# Reading the interface between an antibody and a Methanosarcina RNA-binding protein

The starting design is an antibody Fv that sits across helices, strands and loops of its target, an RNA-binding protein from Methanosarcina.

Target: MPIETYLIKVAETATALQVQGILKAVLGSGGRIEMVAGRTIIASLDSSSAEIVRKTQGVALAGGINFRGRKVPKIVKKVSDEKQAGS

Starting design: VH: QVQLVQSGAEVKKPGASVKVSCKASGYTFTRHDMHWVRQAPGQGLEWMGYIIPVSGKTSYHQNFKDRVTMTRDTSISTAYMELSRLRSDDTAVYYCARLGPGGGGINAFDIWGQGTTVTVSS VL: DIVMSQSPSSLSASVGDRVTITCKSSQSIYESELYINLLAWYQQKPGKSPKLLIYWASSLESGVPDRFSGSGSGTDFTLTISSLQPEDFATYYCQQSLSGRTFGQGTKLEIK

Modelled complex:
Amino acid sequence: MPIETYLIKVAETATALQVQGILKAVLGSGGRIEMVAGRTIIASLDSSSAEIVRKTQGVALAGGINFRGRKVPKIVKKVSDEKQAGS
Amino acid sequence: QVQLVQSGAEVKKPGASVKVSCKASGYTFTRHDMHWVRQAPGQGLEWMGYIIPVSGKTSYHQNFKDRVTMTRDTSISTAYMELSRLRSDDTAVYYCARLGPGGGGINAFDIWGQGTTVTVSS
Amino acid sequence: DIVMSQSPSSLSASVGDRVTITCKSSQSIYESELYINLLAWYQQKPGKSPKLLIYWASSLESGVPDRFSGSGSGTDFTLTISSLQPEDFATYYCQQSLSGRTFGQGTKLEIK
Repeated sequence: MPIETYLIKVAETATALQVQGILKAVLGSGGRIEMVAGRTIIASLDSSSAEIVRKTQGVALAGGINFRGRKVPKIVKKVSDEKQAGS
Repeated sequence: QVQLVQSGAEVKKPGASVKVSCKASGYTFTRHDMHWVRQAPGQGLEWMGYIIPVSGKTSYHQNFKDRVTMTRDTSISTAYMELSRLRSDDTAVYYCARLGPGGGGINAFDIWGQGTTVTVSS
Repeated sequence: DIVMSQSPSSLSASVGDRVTITCKSSQSIYESELYINLLAWYQQKPGKSPKLLIYWASSLESGVPDRFSGSGSGTDFTLTISSLQPEDFATYYCQQSLSGRTFGQGTKLEIK
């Protein structure tokens, strides 16, 4: 299965445990968490893994992002390792 | 089986450079960031920096930024760490450590190499 | 750098004892967007590389015995071994990953 980029919207009502469950579902499927912006997670997954993530409690939406000609949002909050440069 | 195998022990003089290799097997090399950590004799662990194998991008701790270079060769699933202008206090065991699946700092080091002893003495 | 301070630096204990090791960070290591504390615990035996025990402060790594547990939030964290076994005599390190990666100085657990 090809690895694609997915946009995962976390439900407004999701609990902290549900957010951790979403992270475990992505990481346990061999996915990468690329970006986090508020209640939106950008992740690299294959389509079978994306289905598992879509069904995870607390996920409002999980849909593929087609990069062919598509603009990437300019403001992207990076995962924690990027903050090392400021220390 | 997932494994990181490092190059053998090195003895160096002050002012020299050392290049340590770390060969990955049993997993997709480009899916996991590679970190380097050292441990001086009888001391704790000191994080040095990392490389993103797919892009070759690096980030170094400020204590090493002027002297360390991290590279990789994706064709042989191997990461490298080179430390220049060696001093006696660079004597340590150097480890490569795989970041668990997924991105960034949310993961911990789930697989470690066996370590490479570098001794710097006059 | 975020400083990680472990306590005690060493301790002696007997097989079957309950052991606690603490780790304090110089600032909060809670990642509020993900609702996780970016704190890991490693075990290291002499002459060996470290082994991951706990991630996100309280999540047990696969294959690690459930006598190991982690707790805490923000700046104060604890590793607990509920009933010490002979193979648990080692040095234990905490690590933060909110800003770079910083290890505690280690806690050496010795047989009494």

Numbering runs sequentially along each chain. Light-chain loops cover the target helix from A16 to L27, heavy-chain loops meet target L27 and G30 to R32, and both chains reach target D81 to Q84. All structures and binding effects here are computed, not measured.

Each trial is compared with the baseline, the best design so far, and its changes carry forward only where stated.

## Trial 1: heavy-chain D to W at position 33

What happens when an aromatic ring replaces this CDR-H1 acid?

Prediction: The variant ranks worse. D33 forms a salt bridge with target R32, though it also lies near the like-charged D81. The variant cannot be placed reliably, but losing that bridge is a plausible cost.

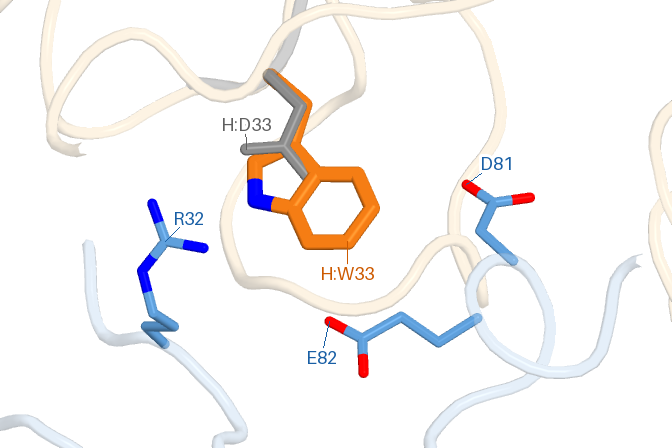
Heavy-chain D to W at position 33 near target R32, D81 and E82, with the old side chain gray, the new orange and target residues blue. In every panel, a dashed line is a polar contact in that particular model; the text counts only contacts that most of the models share.

## Trial 2: light-chain Y to K at position 55

How does a positive charge fare at this framework position?

Prediction: It is expected to reduce affinity. Y55 only grazes target K24, and lysine's placement is uncertain. The two positive charges may repel.

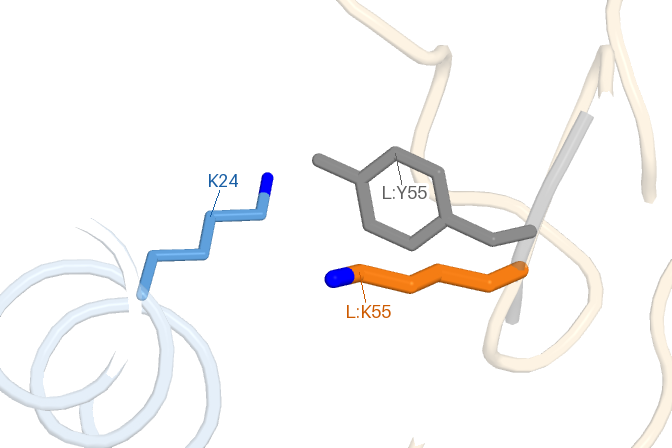
Light-chain Y to K at position 55 beside target K24.

## Trial 3: heavy-chain Y to L at position 50, G to E at position 103 and N to I at position 107

What comes of altering CDR-H2 and CDR-H3 together?

Prediction: The combination ranks worse. In the baseline, Y50 rests against target D81, while G103 and N107 brush target R32 and L27. No dependable pose emerges, and no single change can be blamed.

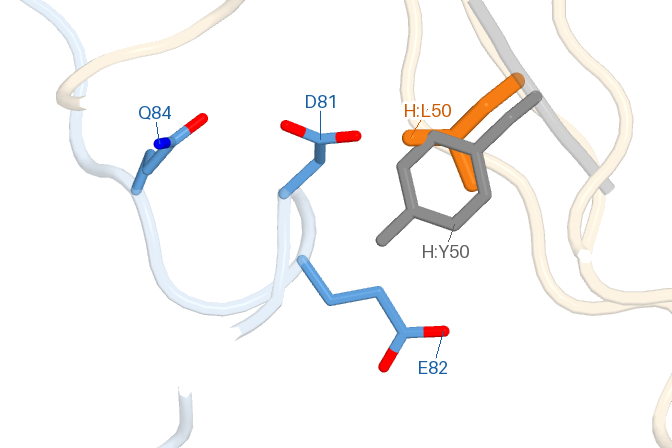
Heavy-chain Y to L at position 50 with target D81, E82 and Q84.

## Trial 4: light-chain S to K at position 99

Does a long, charged side chain matter here in CDR-L3?

Prediction: Predicted binding is essentially unchanged. Serine skims target K83 and Q84, and lysine only Q84, suggesting a peripheral position. New contacts elsewhere, with target G30 and Q84, bring no evident advantage.

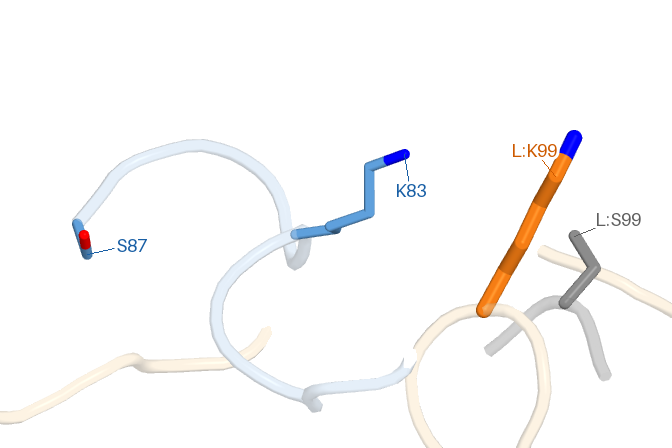
Light-chain S to K at position 99 with target K83 and S87.

## Trial 5: heavy-chain S to W at position 59

What does extra bulk do in CDR-H2?

Prediction: It is predicted to be harmless, with no clear gain. Serine lightly touches target Q84, whereas tryptophan lies against E82 and A85. More contact need not mean a better design.

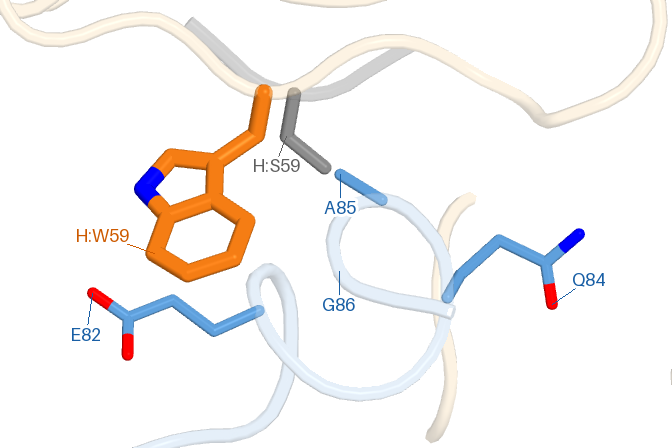
Heavy-chain S to W at position 59 with target E82, Q84 and A85.

## Trial 6: light-chain R to Y at position 101

How does tyrosine compare with arginine in CDR-L3?

Prediction: It is predicted to destabilize the complex. R101 pairs with target D81. The variant has no trustworthy pose, but neutral tyrosine cannot supply that salt bridge, which probably explains the loss.

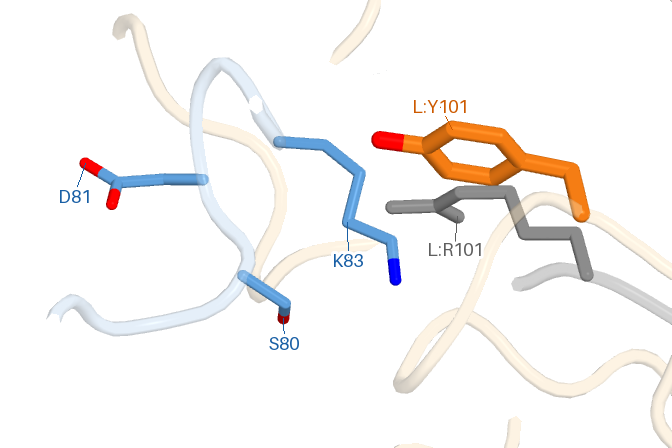
Light-chain R to Y at position 101 with target S80, D81 and K83.

## Trial 7: heavy-chain V to Y at position 54, light-chain S to E at position 59 and light-chain G to N at position 100

What follows from changing three loops at once?

Prediction: Predicted binding is improved, and all three changes enter the baseline. Y54 leans on target I3, where valine had no lasting contact. E59 turns a faint touch on target K24 into a salt bridge. N100 loses glycine's slight contact with target Q84.

Elsewhere, heavy-chain I52 meets target R32, and CDR-H3 adds backbone hydrogen bonds to target L27 and G31. The new packing and charge pair plausibly help, but neither is tested alone.

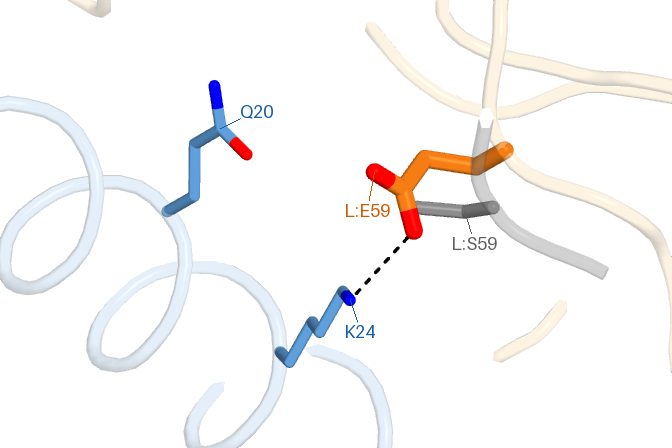
Light-chain S to E at position 59 with target Q20 and K24.

## Trial 8: heavy-chain G to Q at position 103

What if this CDR-H3 glycine gains a polar side chain?

Prediction: The change is predicted to be harmful. G103 makes a backbone-to-backbone hydrogen bond with target G31, while glutamine holds no steady contact. Glycine's small size and flexibility may permit that close approach.

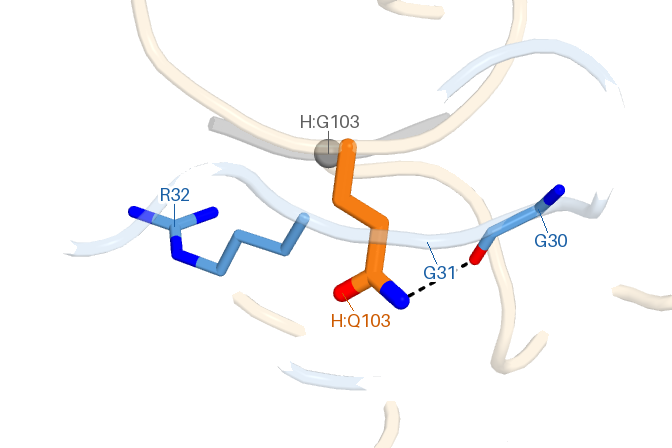
Heavy-chain G to Q at position 103 with target G30, G31 and R32.

## Trial 9: heavy-chain G to I at position 103

And if the side chain is hydrophobic?

Prediction: The variant ranks far worse. Where glycine bonds to target G31, isoleucine leaves no reliable pose. Since polar and hydrophobic replacements both lose, space or backbone shape is the likelier constraint.

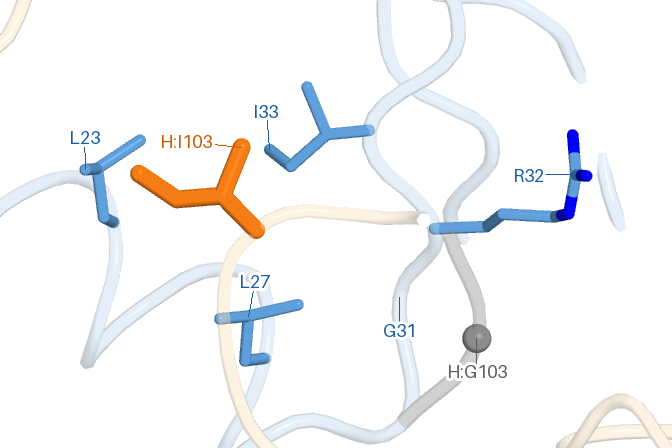
Heavy-chain G to I at position 103, overlaid on the baseline pose, with target L27, G31 and R32.

## Trial 10: heavy-chain D to I at position 33, heavy-chain P to F at position 101 and light-chain E to N at position 33

What results from replacing two acids and a proline?

Prediction: Predicted binding is sharply reduced. In the baseline, D33 pairs with target R32, P101 contacts target L27, and E33 touches target V36 and A37 while hydrogen-bonding to the G38 backbone. The variant's pose is uncertain, and the three effects cannot be separated.

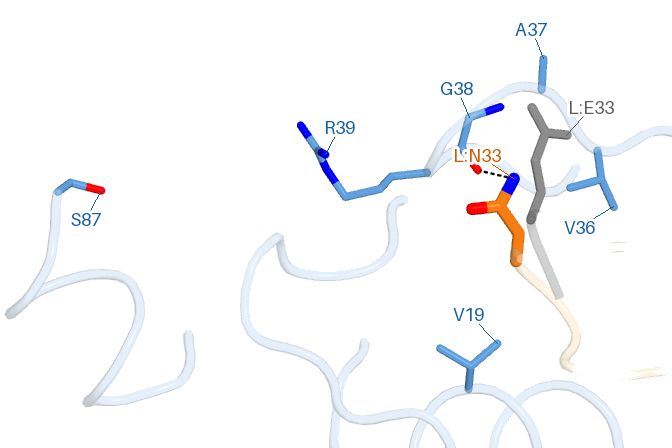
Light-chain E to N at position 33 with target V36, A37 and G38.

## Trial 11: heavy-chain R to K at position 31, heavy-chain G to E at position 103 and light-chain Y to L at position 35

How does this mixed set fare?

Prediction: It is expected to reduce affinity greatly. Beforehand, R31 touches target I3 and pairs with D46, G103 bonds to target G31, and Y35 contacts target A16, V19 and Q20. The new arrangement is unresolved. Losing glycine may contribute, as in trials 8 and 9, but so may the other changes.

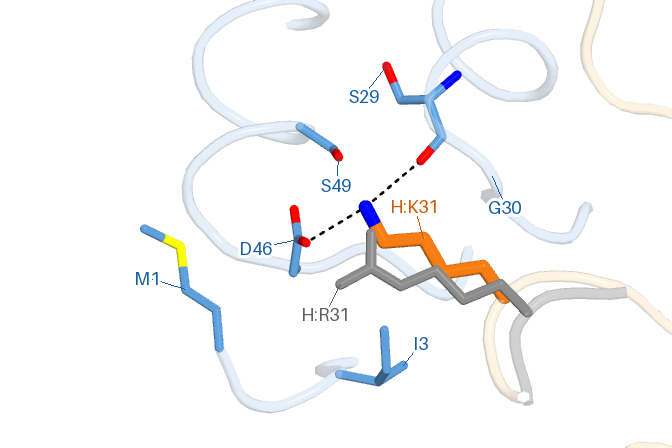
Heavy-chain R to K at position 31 with target I3, G30 and D46.

## Trial 12: heavy-chain D to S at position 33

How does a small polar residue compare with the acid?

Prediction: It is predicted to be very harmful. Serine cannot form the salt bridge to target R32, and no convincing pose results. Both large and small neutral replacements lose, pointing to the charge itself.

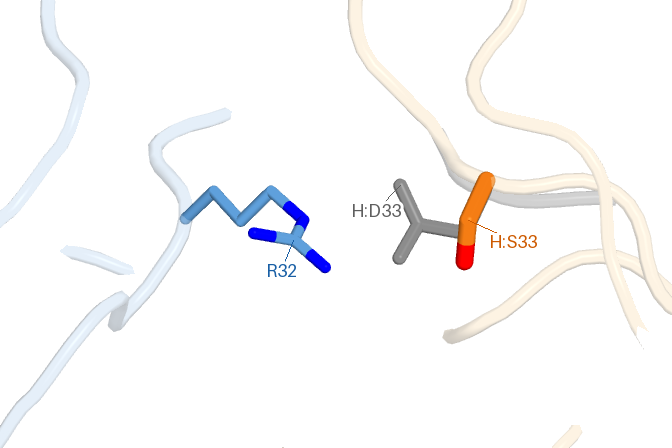
Heavy-chain D to S at position 33, overlaid on the baseline pose, with target R32.

## Trial 13: light-chain L to Y at position 98

What does tyrosine do in place of this CDR-L3 leucine?

Prediction: It is predicted to be helpful and joins the baseline. Leucine has no persistent contact, whereas Y98 hydrogen-bonds through its backbone to target K83. Light-chain S97 and heavy-chain Y50 gain bonds to target S80 and E82, while heavy-chain P101 leaves target L27. The ring may act indirectly, by repositioning its loop.

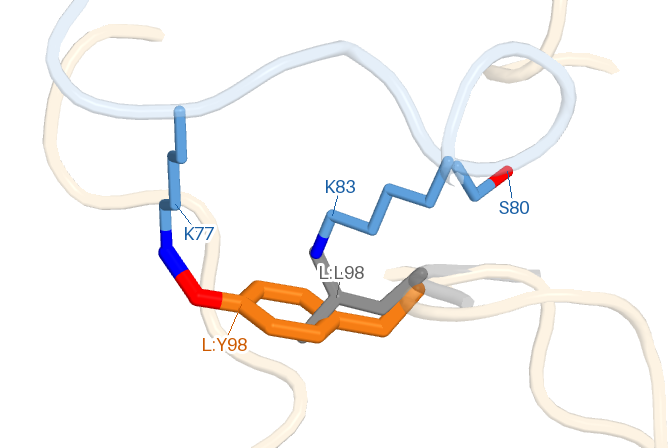
Light-chain L to Y at position 98, with the old binder overlaid on the new pose, near target K77, S80 and K83.

## Trial 14: light-chain N to G at position 100

What happens when this position returns to glycine?

Prediction: The change is expected to enhance affinity greatly and is kept. Asparagine grazes target S80 and D81, and glycine S80 and Q84, so direct contacts explain little.

Elsewhere, heavy-chain S59, G104 and I106 gain contacts with target Q84, G31 and S80, while hydrogen bonds to target E82 and G38 disappear. Glycine may let the interface settle differently. Trial 7 probably ranks better despite its asparagine: a favorable combination can hide a costly change.

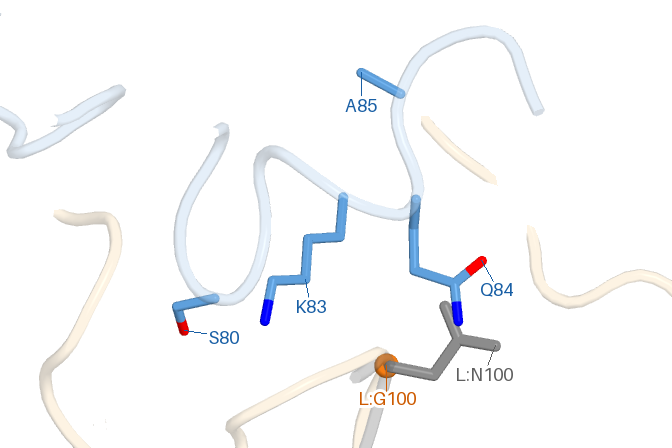
Light-chain N to G at position 100 with target S80, K83 and Q84.

## Trial 15: heavy-chain Y to D at position 50

Does an acid suit this CDR-H2 position?

Prediction: It is predicted to destabilize the complex markedly. Tyrosine lies against target D81 and hydrogen-bonds to its backbone, whereas aspartate puts a negative charge beside it. Heavy-chain contacts with target Q84 also go. Lost packing and repulsion likely outweigh the gains, including a salt bridge from heavy-chain K57 to target E82.

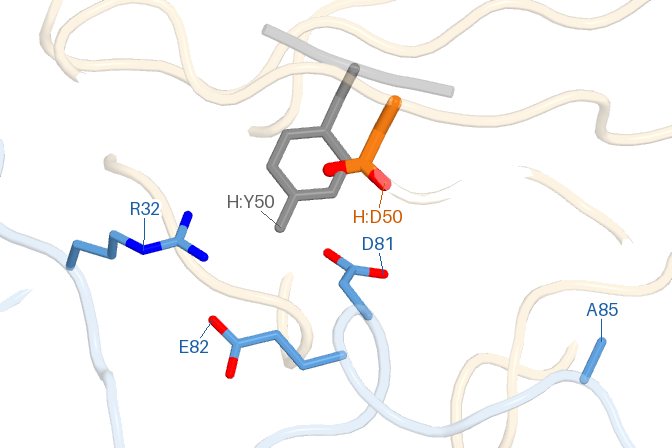
Heavy-chain Y to D at position 50 with target R32, D81 and E82.

## The resulting design

The best design comes from trial 14 and ranks far better than the start. It carries heavy-chain V to Y at position 54, light-chain S to E at position 59 and light-chain L to Y at position 98, and its interface is modelled with confidence.

Final design: VH: QVQLVQSGAEVKKPGASVKVSCKASGYTFTRHDMHWVRQAPGQGLEWMGYIIPYSGKTSYHQNFKDRVTMTRDTSISTAYMELSRLRSDDTAVYYCARLGPGGGGINAFDIWGQGTTVTVSS VL: DIVMSQSPSSLSASVGDRVTITCKSSQSIYESELYINLLAWYQQKPGKSPKLLIYWASELESGVPDRFSGSGSGTDFTLTISSLQPEDFATYYCQQSYSGRTFGQGTKLEIK

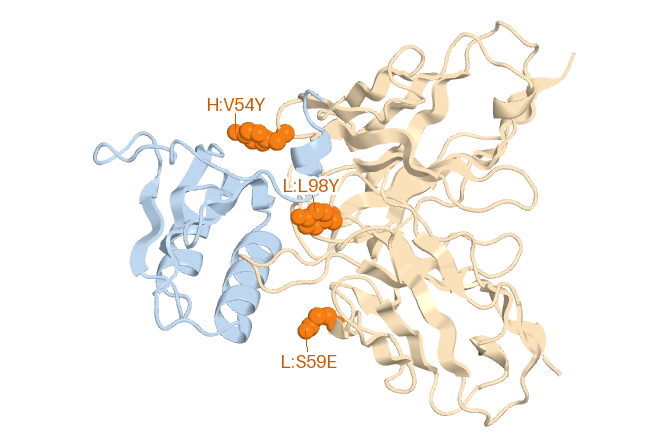
The final complex, with the target pale blue, the binder pale orange and side chains that differ from the start as orange spheres.

## What this target wants

The predictions favor complementary charges, most clearly an acid at heavy-chain 33 facing target R32 and arginine at light-chain 101 facing target D81. Heavy-chain R31 and light-chain E59 pair with target D46 and K24, though neither is tested alone.

In the model, heavy-chain I106 and light-chain L34, Y35, I36 and W56 provide hydrophobic cover around the target's A16 to L27 helix. Tyrosine is favored at heavy-chain 50 and light-chain 98, and possibly at heavy-chain 54. Glycine is preferred at heavy-chain 103 and light-chain 100, where the loops seem to need room or flexibility.

The predictions argue against adding side chains at those glycines, neutralizing the partners of target R32 and D81, or placing new like charges beside target K24 and D81.